Biochemist: The target is an arthropod phosphatidylethanolamine-binding protein.

Target sequence: MSFRAIVICVFWCFVTVRSCRSSGELSNRMNELGVIPDVIDKKPTNYLTVTYANNVKVNEGNELTPPQAKSAPELEWNTDPDKLYLLAMVDPDAPSRNNPKFREWQHWIVGNIPGCDVKKGDVISEYIGPKPPQGTGLHRYVLLVYQQPHEITFDEPKLSNAGGTGRGKFSIKKFAAKYNLGEPIAGNFYQAKQN

Starting minibinder sequence: DRERMLELADELIETGKKVFNEKLYREFKSLVETLKAATAAEDIGQAFDNIFGFLQANADPQTDNGSRLFVLILEVVDVTS

The two are predicted to dock like this:
Amino acid sequence: MSFRAIVICVFWCFVTVRSCRSSGELSNRMNELGVIPDVIDKKPTNYLTVTYANNVKVNEGNELTPPQAKSAPELEWNTDPDKLYLLAMVDPDAPSRNNPKFREWQHWIVGNIPGCDVKKGDVISEYIGPKPPQGTGLHRYVLLVYQQPHEITFDEPKLSNAGGTGRGKFSIKKFAAKYNLGEPIAGNFYQAKQN
Amino acid sequence: DRERMLELADELIETGKKVFNEKLYREFKSLVETLKAATAAEDIGQAFDNIFGFLQANADPQTDNGSRLFVLILEVVDVTS
């Protein structure tokens, strides 16, 4: 194999390693709406781009309808191609914000994500969209991304979207500590209610 | 108020019969029967968490009966709190 062929192969390998970016900037809305400290202690480093079907965008506490968020969204954040990521979506307001007995309810957890290709990650909890009970008001739906220190074998039950047991009384803070995930590197949130 | 809780549990079962296919209904009914049998606060709380989670996974709050299931489980919370 010629020197040029070897150089092209090495360059091609570096070029094919994909990264994602997000251009948004986080404001103080997580503090204003109590995501800090209800869910996390510190504002994530970067904006997490969250786009639902029909180009519906999440933007720091805006209101979506449950049908708009029925299926899992597309996500973008600032990735390093050599790193793995964990994504979590939680509701701290289950069954209501006034009486959050099941805080937090885990809607989606995916670990070992290469770059921002969430579909190639290891699903721990399958996506369940917002279904806030009627009469409970707005629920916050918080999406967080963590950079993993390495590939992780998660010692967690695998939770399907056909069963709902085992999702309540979750703590993303304790989960992050258990697996040495540090602080979230990207985040966003929206609110939803029934009717 | 145990009598009220049992009434709400029966309404959950009746409404669930209108919503779920036979397999899901059998599972849902089993969860509600566990609630009806529970006497310790921790067991009531766990049965409750399980029913709420089942509804989050399998019910549609945009339908009349789906919405009613969510209303009923919240009334159970209020009565047992």

Structural biologist: All the structures and binding changes here are computed predictions, not measurements.

Biochemist: What does G45E do in the binder's third helix?

Structural biologist: It is predicted to boost binding greatly. Gly45 only grazes target Phe102, whereas Glu45 forms a salt bridge with target Lys169. Binder Gln56 also gains a hydrogen bond to the backbone of target Lys131. The new charge pair probably drives the improvement, and this variant becomes the parent sequence.

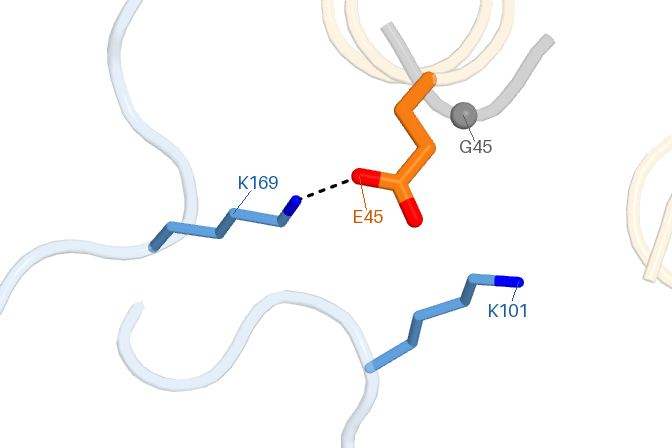
G45E is shown with the old side chain in gray, the new one in orange, and target Lys101 and Lys169 in blue. In every panel, a dashed line is a polar contact in that particular model; the text follows the consensus of the predictions, so the two can differ.

Biochemist: How about F48R+N50I, in the same helix?

Structural biologist: Predicted binding is much weaker. In the parent sequence, Phe48 lightly touches target Phe102 and Asn50 rests against target Thr165. The variant cannot be placed reliably on the target, so its contacts are unknown and neither replacement can be blamed alone. Both are dropped.

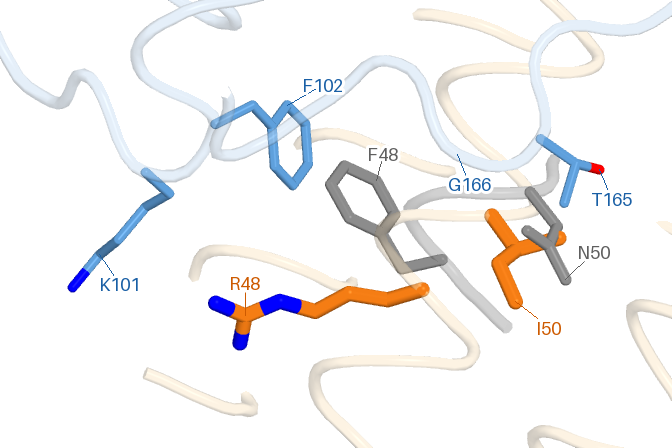
F48R+N50I is shown with target Lys101, Phe102, Thr165 and Gly166.

Biochemist: And F52Y, further along that helix?

Structural biologist: Predicted binding is improved. Phe52 sits against target Pro95, Trp105 and Pro133. Tyr52 keeps the first two, loses Pro133 in this model, and adds target Ala94 and Phe102. An aromatic ring seems well suited to this nonpolar patch, and tyrosine may fill it better, though no hydrogen bond appears for its hydroxyl. Tyr52 is carried forward.

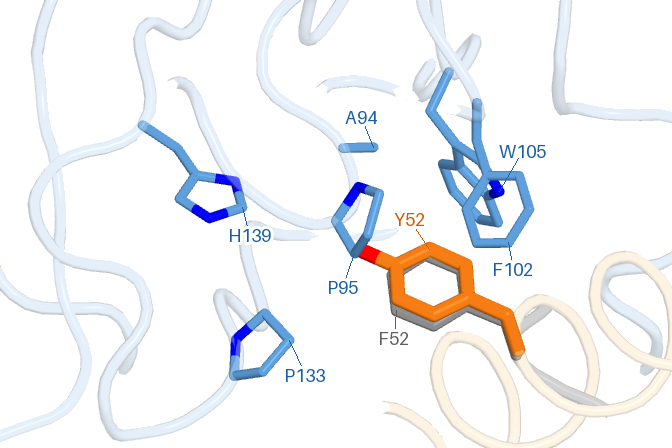
F52Y is shown among target Ala94, Pro95, Phe102, Trp105, Pro133 and His139.

Biochemist: What happens a turn later, with Q56N?

Structural biologist: That replacement is predicted to be very harmful. Both residues contact target Trp105 and hydrogen-bond to target Lys131 through their own backbone. Only Gln56 also lies against that lysine and bonds to its backbone. Asparagine has the same amide on a shorter chain, so it probably cannot reach. Gln56 stays.

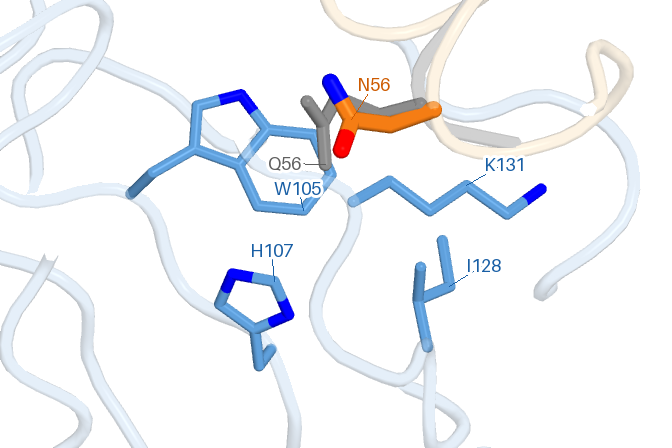
Q56N is shown with target Trp105, His107, Ile128 and Lys131.

Biochemist: What does reversing a charge with E45R do?

Structural biologist: It is predicted to diminish binding sharply. Arg45 still touches target Lys169, but the salt bridge is gone, and the like charges presumably repel. Elsewhere, binder Pro61 loses a backbone hydrogen bond to target Gln194, while binder Ser81 gains a hydrogen bond to target Lys101. The parent sequence keeps Glu45.

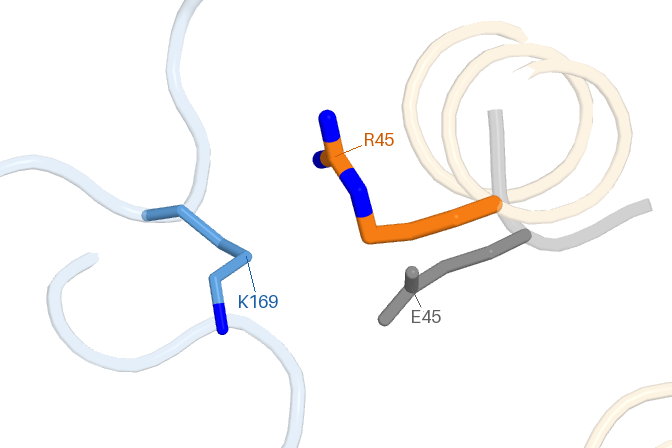
E45R is shown beside target Lys169.

Biochemist: How does D49M fare, also in the third helix?

Structural biologist: Predicted binding is stronger. Asp49 contacts target Phe102, and Met49 reaches both that ring and target Lys169. A flexible, nonpolar side chain plausibly fits better against the ring and the hydrocarbon part of the lysine. Met49 joins the parent sequence.

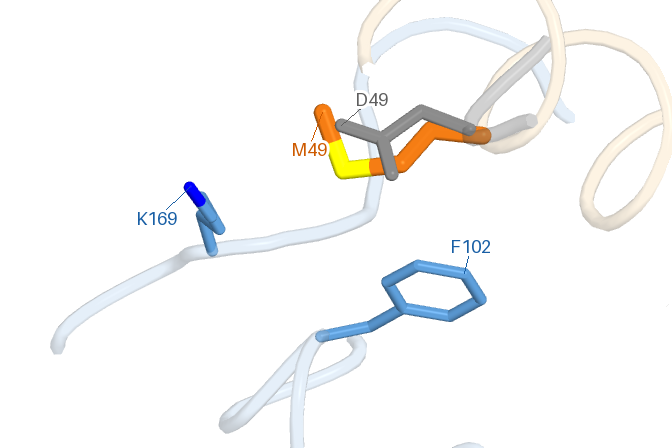
D49M is shown with target Phe102 and Lys169.

Biochemist: What about F54N in that helix?

Structural biologist: Predicted binding is essentially unchanged. Either residue only skims target Gly163 and Gly164, suggesting that this position adds little to the interface. Binder Ala57 loses its contact with target Gly163 at no evident cost. Phe54 is retained.

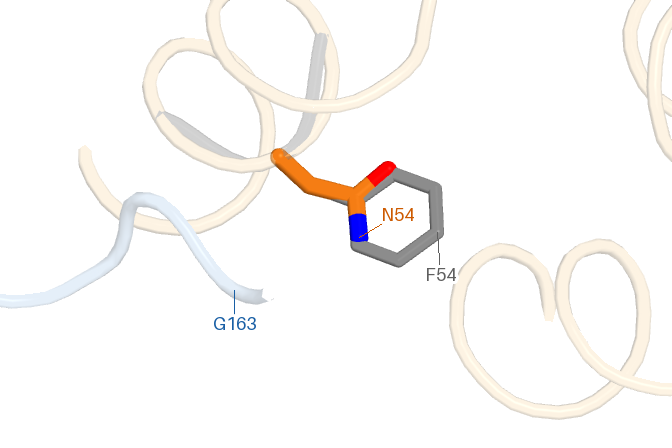
F54N is shown near target Gly163.

Biochemist: And F70L, in the fourth helix?

Structural biologist: It is predicted to be harmless, but brings no clear gain. Leucine meets target Pro133 as phenylalanine does, so a smaller hydrophobic group may suffice. Binder Ala57 gains a backbone hydrogen bond to target Lys131, and binder Val71 now touches target Gln134. The parent sequence keeps Phe70.

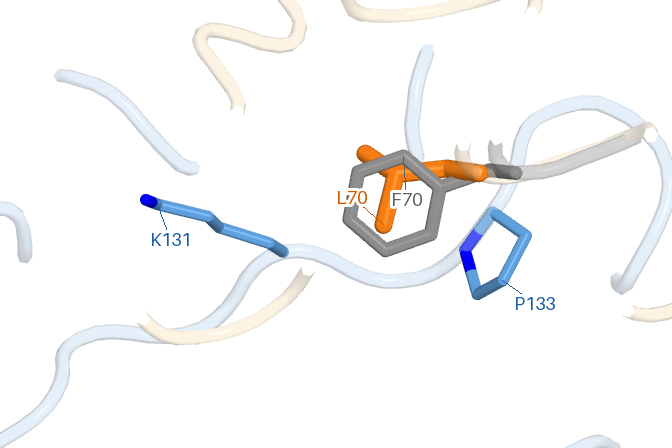
F70L is shown with target Lys131 and Pro133.

Biochemist: What comes of the M49A trial?

Structural biologist: Predicted binding is reduced. Alanine still touches target Phe102 but no longer reaches target Lys169, which suggests that methionine's length is useful here. Met49 stays.

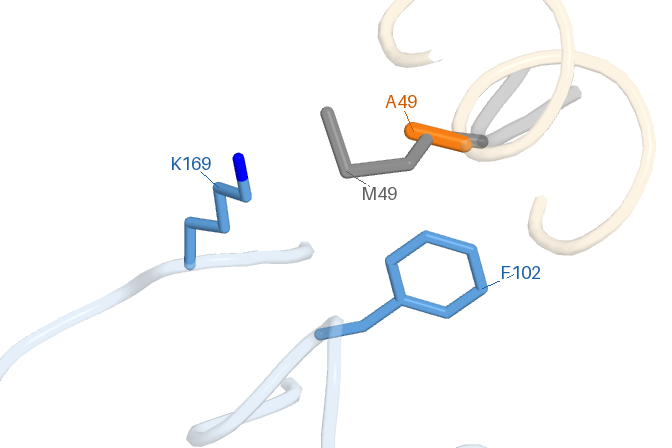
M49A is shown beside target Phe102 and Lys169.

Biochemist: And M49W?

Structural biologist: Predicted binding is far weaker. Trp49 keeps methionine's contacts with target Phe102 and Lys169 and adds target Gly168, so the contacts alone don't explain it. Perhaps the rigid, bulky ring fits poorly where a flexible chain can adapt. The replacement is discarded.

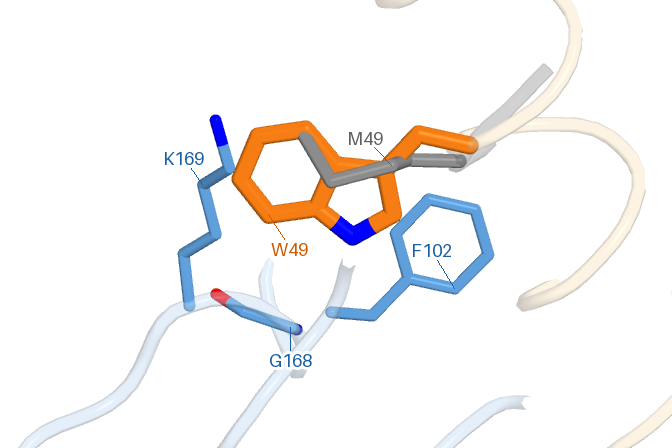
M49W is shown with target Phe102, Gly168 and Lys169.

Biochemist: How does E45V compare with the parent sequence?

Structural biologist: It is predicted to be harmful. By now Glu45 forms salt bridges with target Lys101 and Lys169, whereas valine only brushes Lys169. A new hydrogen bond from binder Ser81 to target Lys101 doesn't compensate. Together with glycine and arginine, valine points to negative charge as the useful feature here, and Glu45 remains.

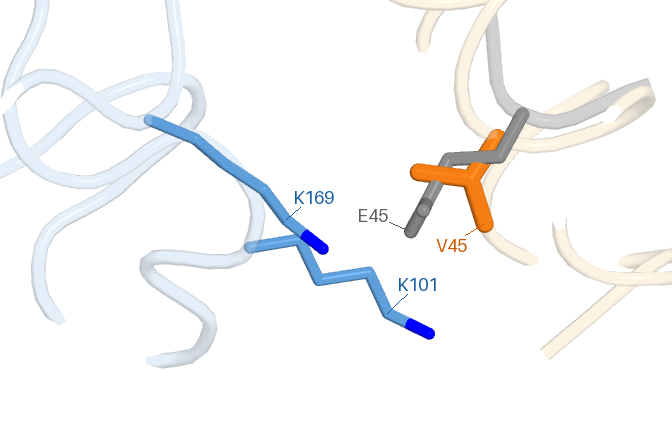
E45V is shown with target Lys101 and Lys169.

Biochemist: What does N50Y do?

Structural biologist: This replacement is predicted to diminish binding. Both side chains lie against target Thr165, so the contacts offer no clear reason. A small polar residue may suit that spot better than a large ring. Asn50 is kept.

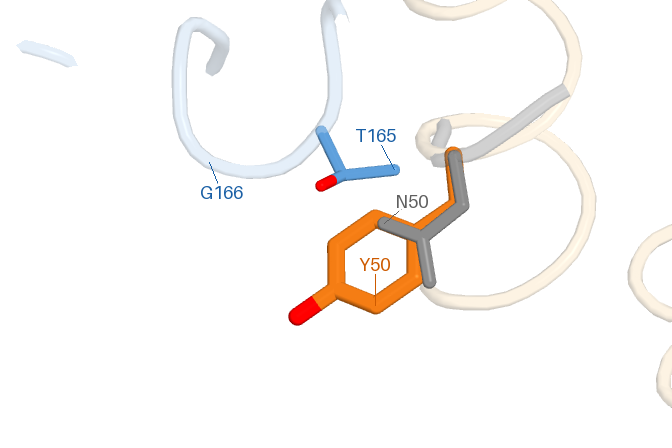
N50Y is shown near target Thr165 and Gly166.

Biochemist: What about A57Q+Q62S, in the third helix and the loop after it?

Structural biologist: Predicted binding is greatly reduced. Ala57 sits against target Ala162 and Gly163. Gln57 contacts target Ile128, Asn161 and Gly163, and hydrogen-bonds to the target backbone at Ser160, Asn161 and Gly163. However, binder Asn58 loses its bond to the backbone of target Ala162. Ser62 also gives up Gln62's contact with target Pro67 and its hydrogen bond to target Gln194. The losses may outweigh the new bonds, but the trial cannot separate the replacements. Neither is kept.

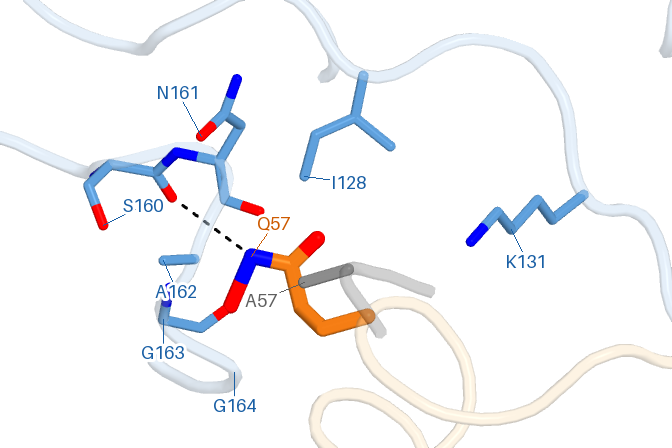
A57Q is shown with target Ile128, Lys131 and the stretch from Ser160 to Gly164.

Biochemist: And S81D, at the binder's C-terminus?

Structural biologist: Predicted binding stays about the same. Ser81 has only a glancing contact with target Lys101, while Asp81 forms a salt bridge with it. A charge pair at a potentially mobile chain end may be worth little, especially as binder Glu45 already engages that lysine. Ser81 stays.

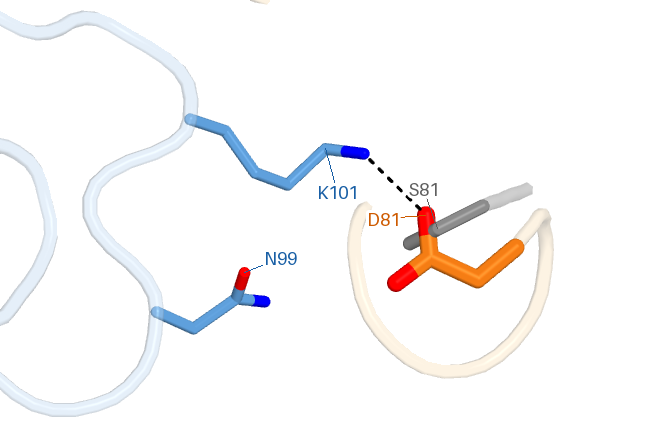
S81D is shown with target Asn99 and Lys101.

Biochemist: How does F48A+P61I turn out?

Structural biologist: The pair is predicted to be helpful. Phe48 lies against target Lys101 and Phe102, whereas Ala48 hardly reaches Phe102. In the loop, Ile61 keeps proline's contact with target Lys131 and its backbone hydrogen bond to target Gln194, and now nestles against that glutamine too. Binder Leu74 and Val77 gain contacts with target Thr136 and Phe102, respectively, while binder Ala57 loses target Gly163. Better loop packing or more room for the fourth helix could contribute, so neither replacement gets sole credit. Both enter the parent sequence.

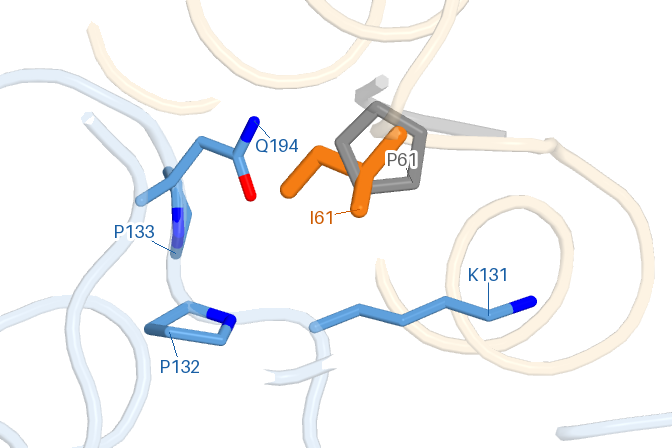
P61I is shown with target Lys131, Pro132, Pro133 and Gln194.

Biochemist: What is the result for Q56W+D78Y?

Structural biologist: It is predicted to diminish binding severely. Trp56 keeps target Trp105 and Lys131 and spreads onto His107, Ile128, Gly164 and Arg167, but loses glutamine's hydrogen bonds to Lys131. Binder Asn50, Tyr52 and Ala57 also lose contacts, though others form. In the fourth helix, Asp78 grazes target Asn99, and Tyr78 has no consistent partner. Lost hydrogen bonding would fit the Q56N result, although D78Y may share the blame. Both are dropped.

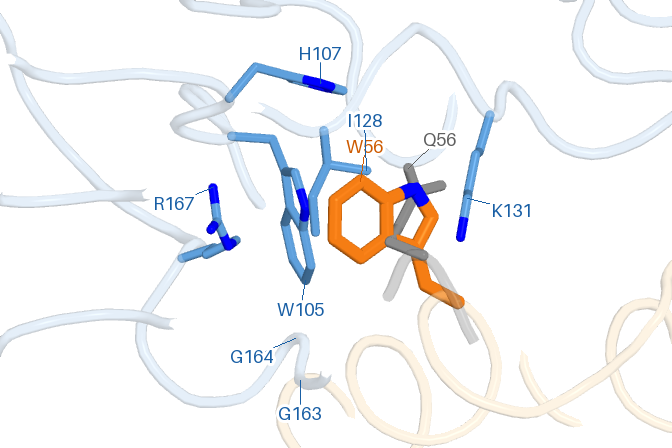
Q56W is shown among target Trp105, His107, Ile128, Lys131, Gly164 and Arg167.

Biochemist: What about I61L, in the loop?

Structural biologist: Predicted binding is effectively unchanged. Leu61 keeps the contacts with target Lys131 and Gln194 and adds target Pro66 and Pro132, but loses the backbone hydrogen bond to Gln194. These changes may cancel out. Ile61 is retained.

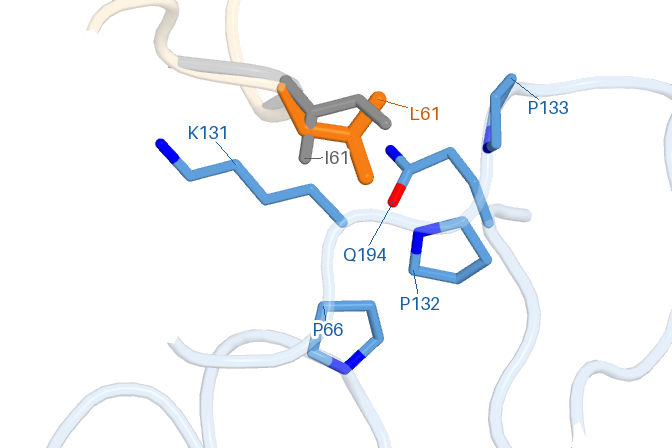
I61L is shown with target Pro66, Lys131, Pro132, Pro133 and Gln194.

Biochemist: And M49A+L74V, across the third and fourth helices?

Structural biologist: Together they are predicted to be harmless, with no clear benefit. Ala49 keeps target Phe102 but loses Gly168 and Lys169. Val74 keeps target Thr136 and trades Pro95 for Pro133, while binder Asp78 gains a hydrogen bond to target Asn99. Since M49A alone reduces predicted binding in an earlier parent sequence, either L74V compensates or Met49 matters less in this one. Neither replacement is carried forward.

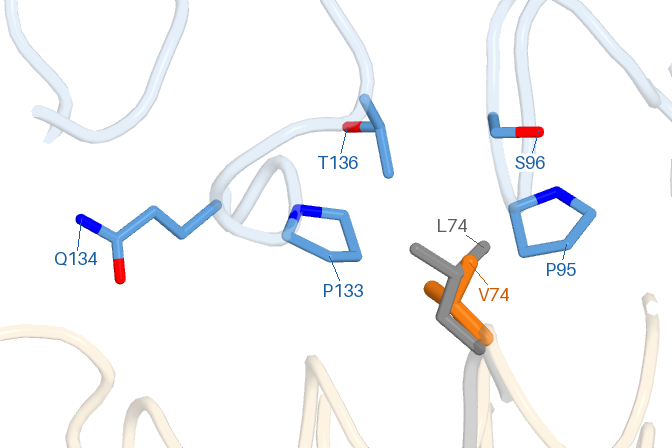
L74V is shown with target Pro95, Ser96, Pro133, Gln134 and Thr136.

Biochemist: Which variant ranks best overall?

Structural biologist: The one carrying G45E+F48A+D49M+F52Y+P61I. Its predicted binding is much stronger than the starting design's, and its interface is modelled with confidence.

Its sequence is: DRERMLELADELIETGKKVFNEKLYREFKSLVETLKAATAAEDIEQAAMNIYGFLQANADIQTDNGSRLFVLILEVVDVTS

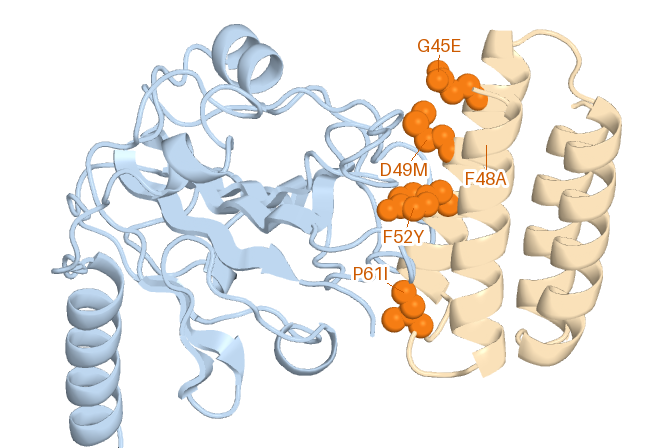
The whole final complex is shown with the target in pale blue, the binder in pale orange, and the side chains that differ from the start as orange spheres.

Biochemist: So what does this target want from a binder?

Structural biologist: The predictions favor a third helix with a negative charge at position 45 facing target Lys101 and Lys169, and a flexible hydrophobic residue such as Met49 beside target Phe102 and Lys169. Further along, they favor Tyr52 in the target's patch of prolines and aromatic rings, and Gln56, which is long enough to hydrogen-bond to the backbone of target Lys131.

In the binder's loop, isoleucine or leucine at position 61 does well alongside a small Ala48 in the helix. The fourth helix supplies hydrophobic contacts from Phe70, Leu74 and Val77 around target Pro133, Pro95 and Phe102. Binder positions 54, 70 and 81 tolerate the replacements tried.

The predictions disfavor losing the negative charge at binder position 45, placing a bulky ring at 49 or 50, and shortening Gln56. They also disfavor F48R+N50I, A57Q+Q62S and Q56W+D78Y as pairs. Extra contacts alone do not ensure stronger predicted binding, particularly when existing hydrogen bonds are lost.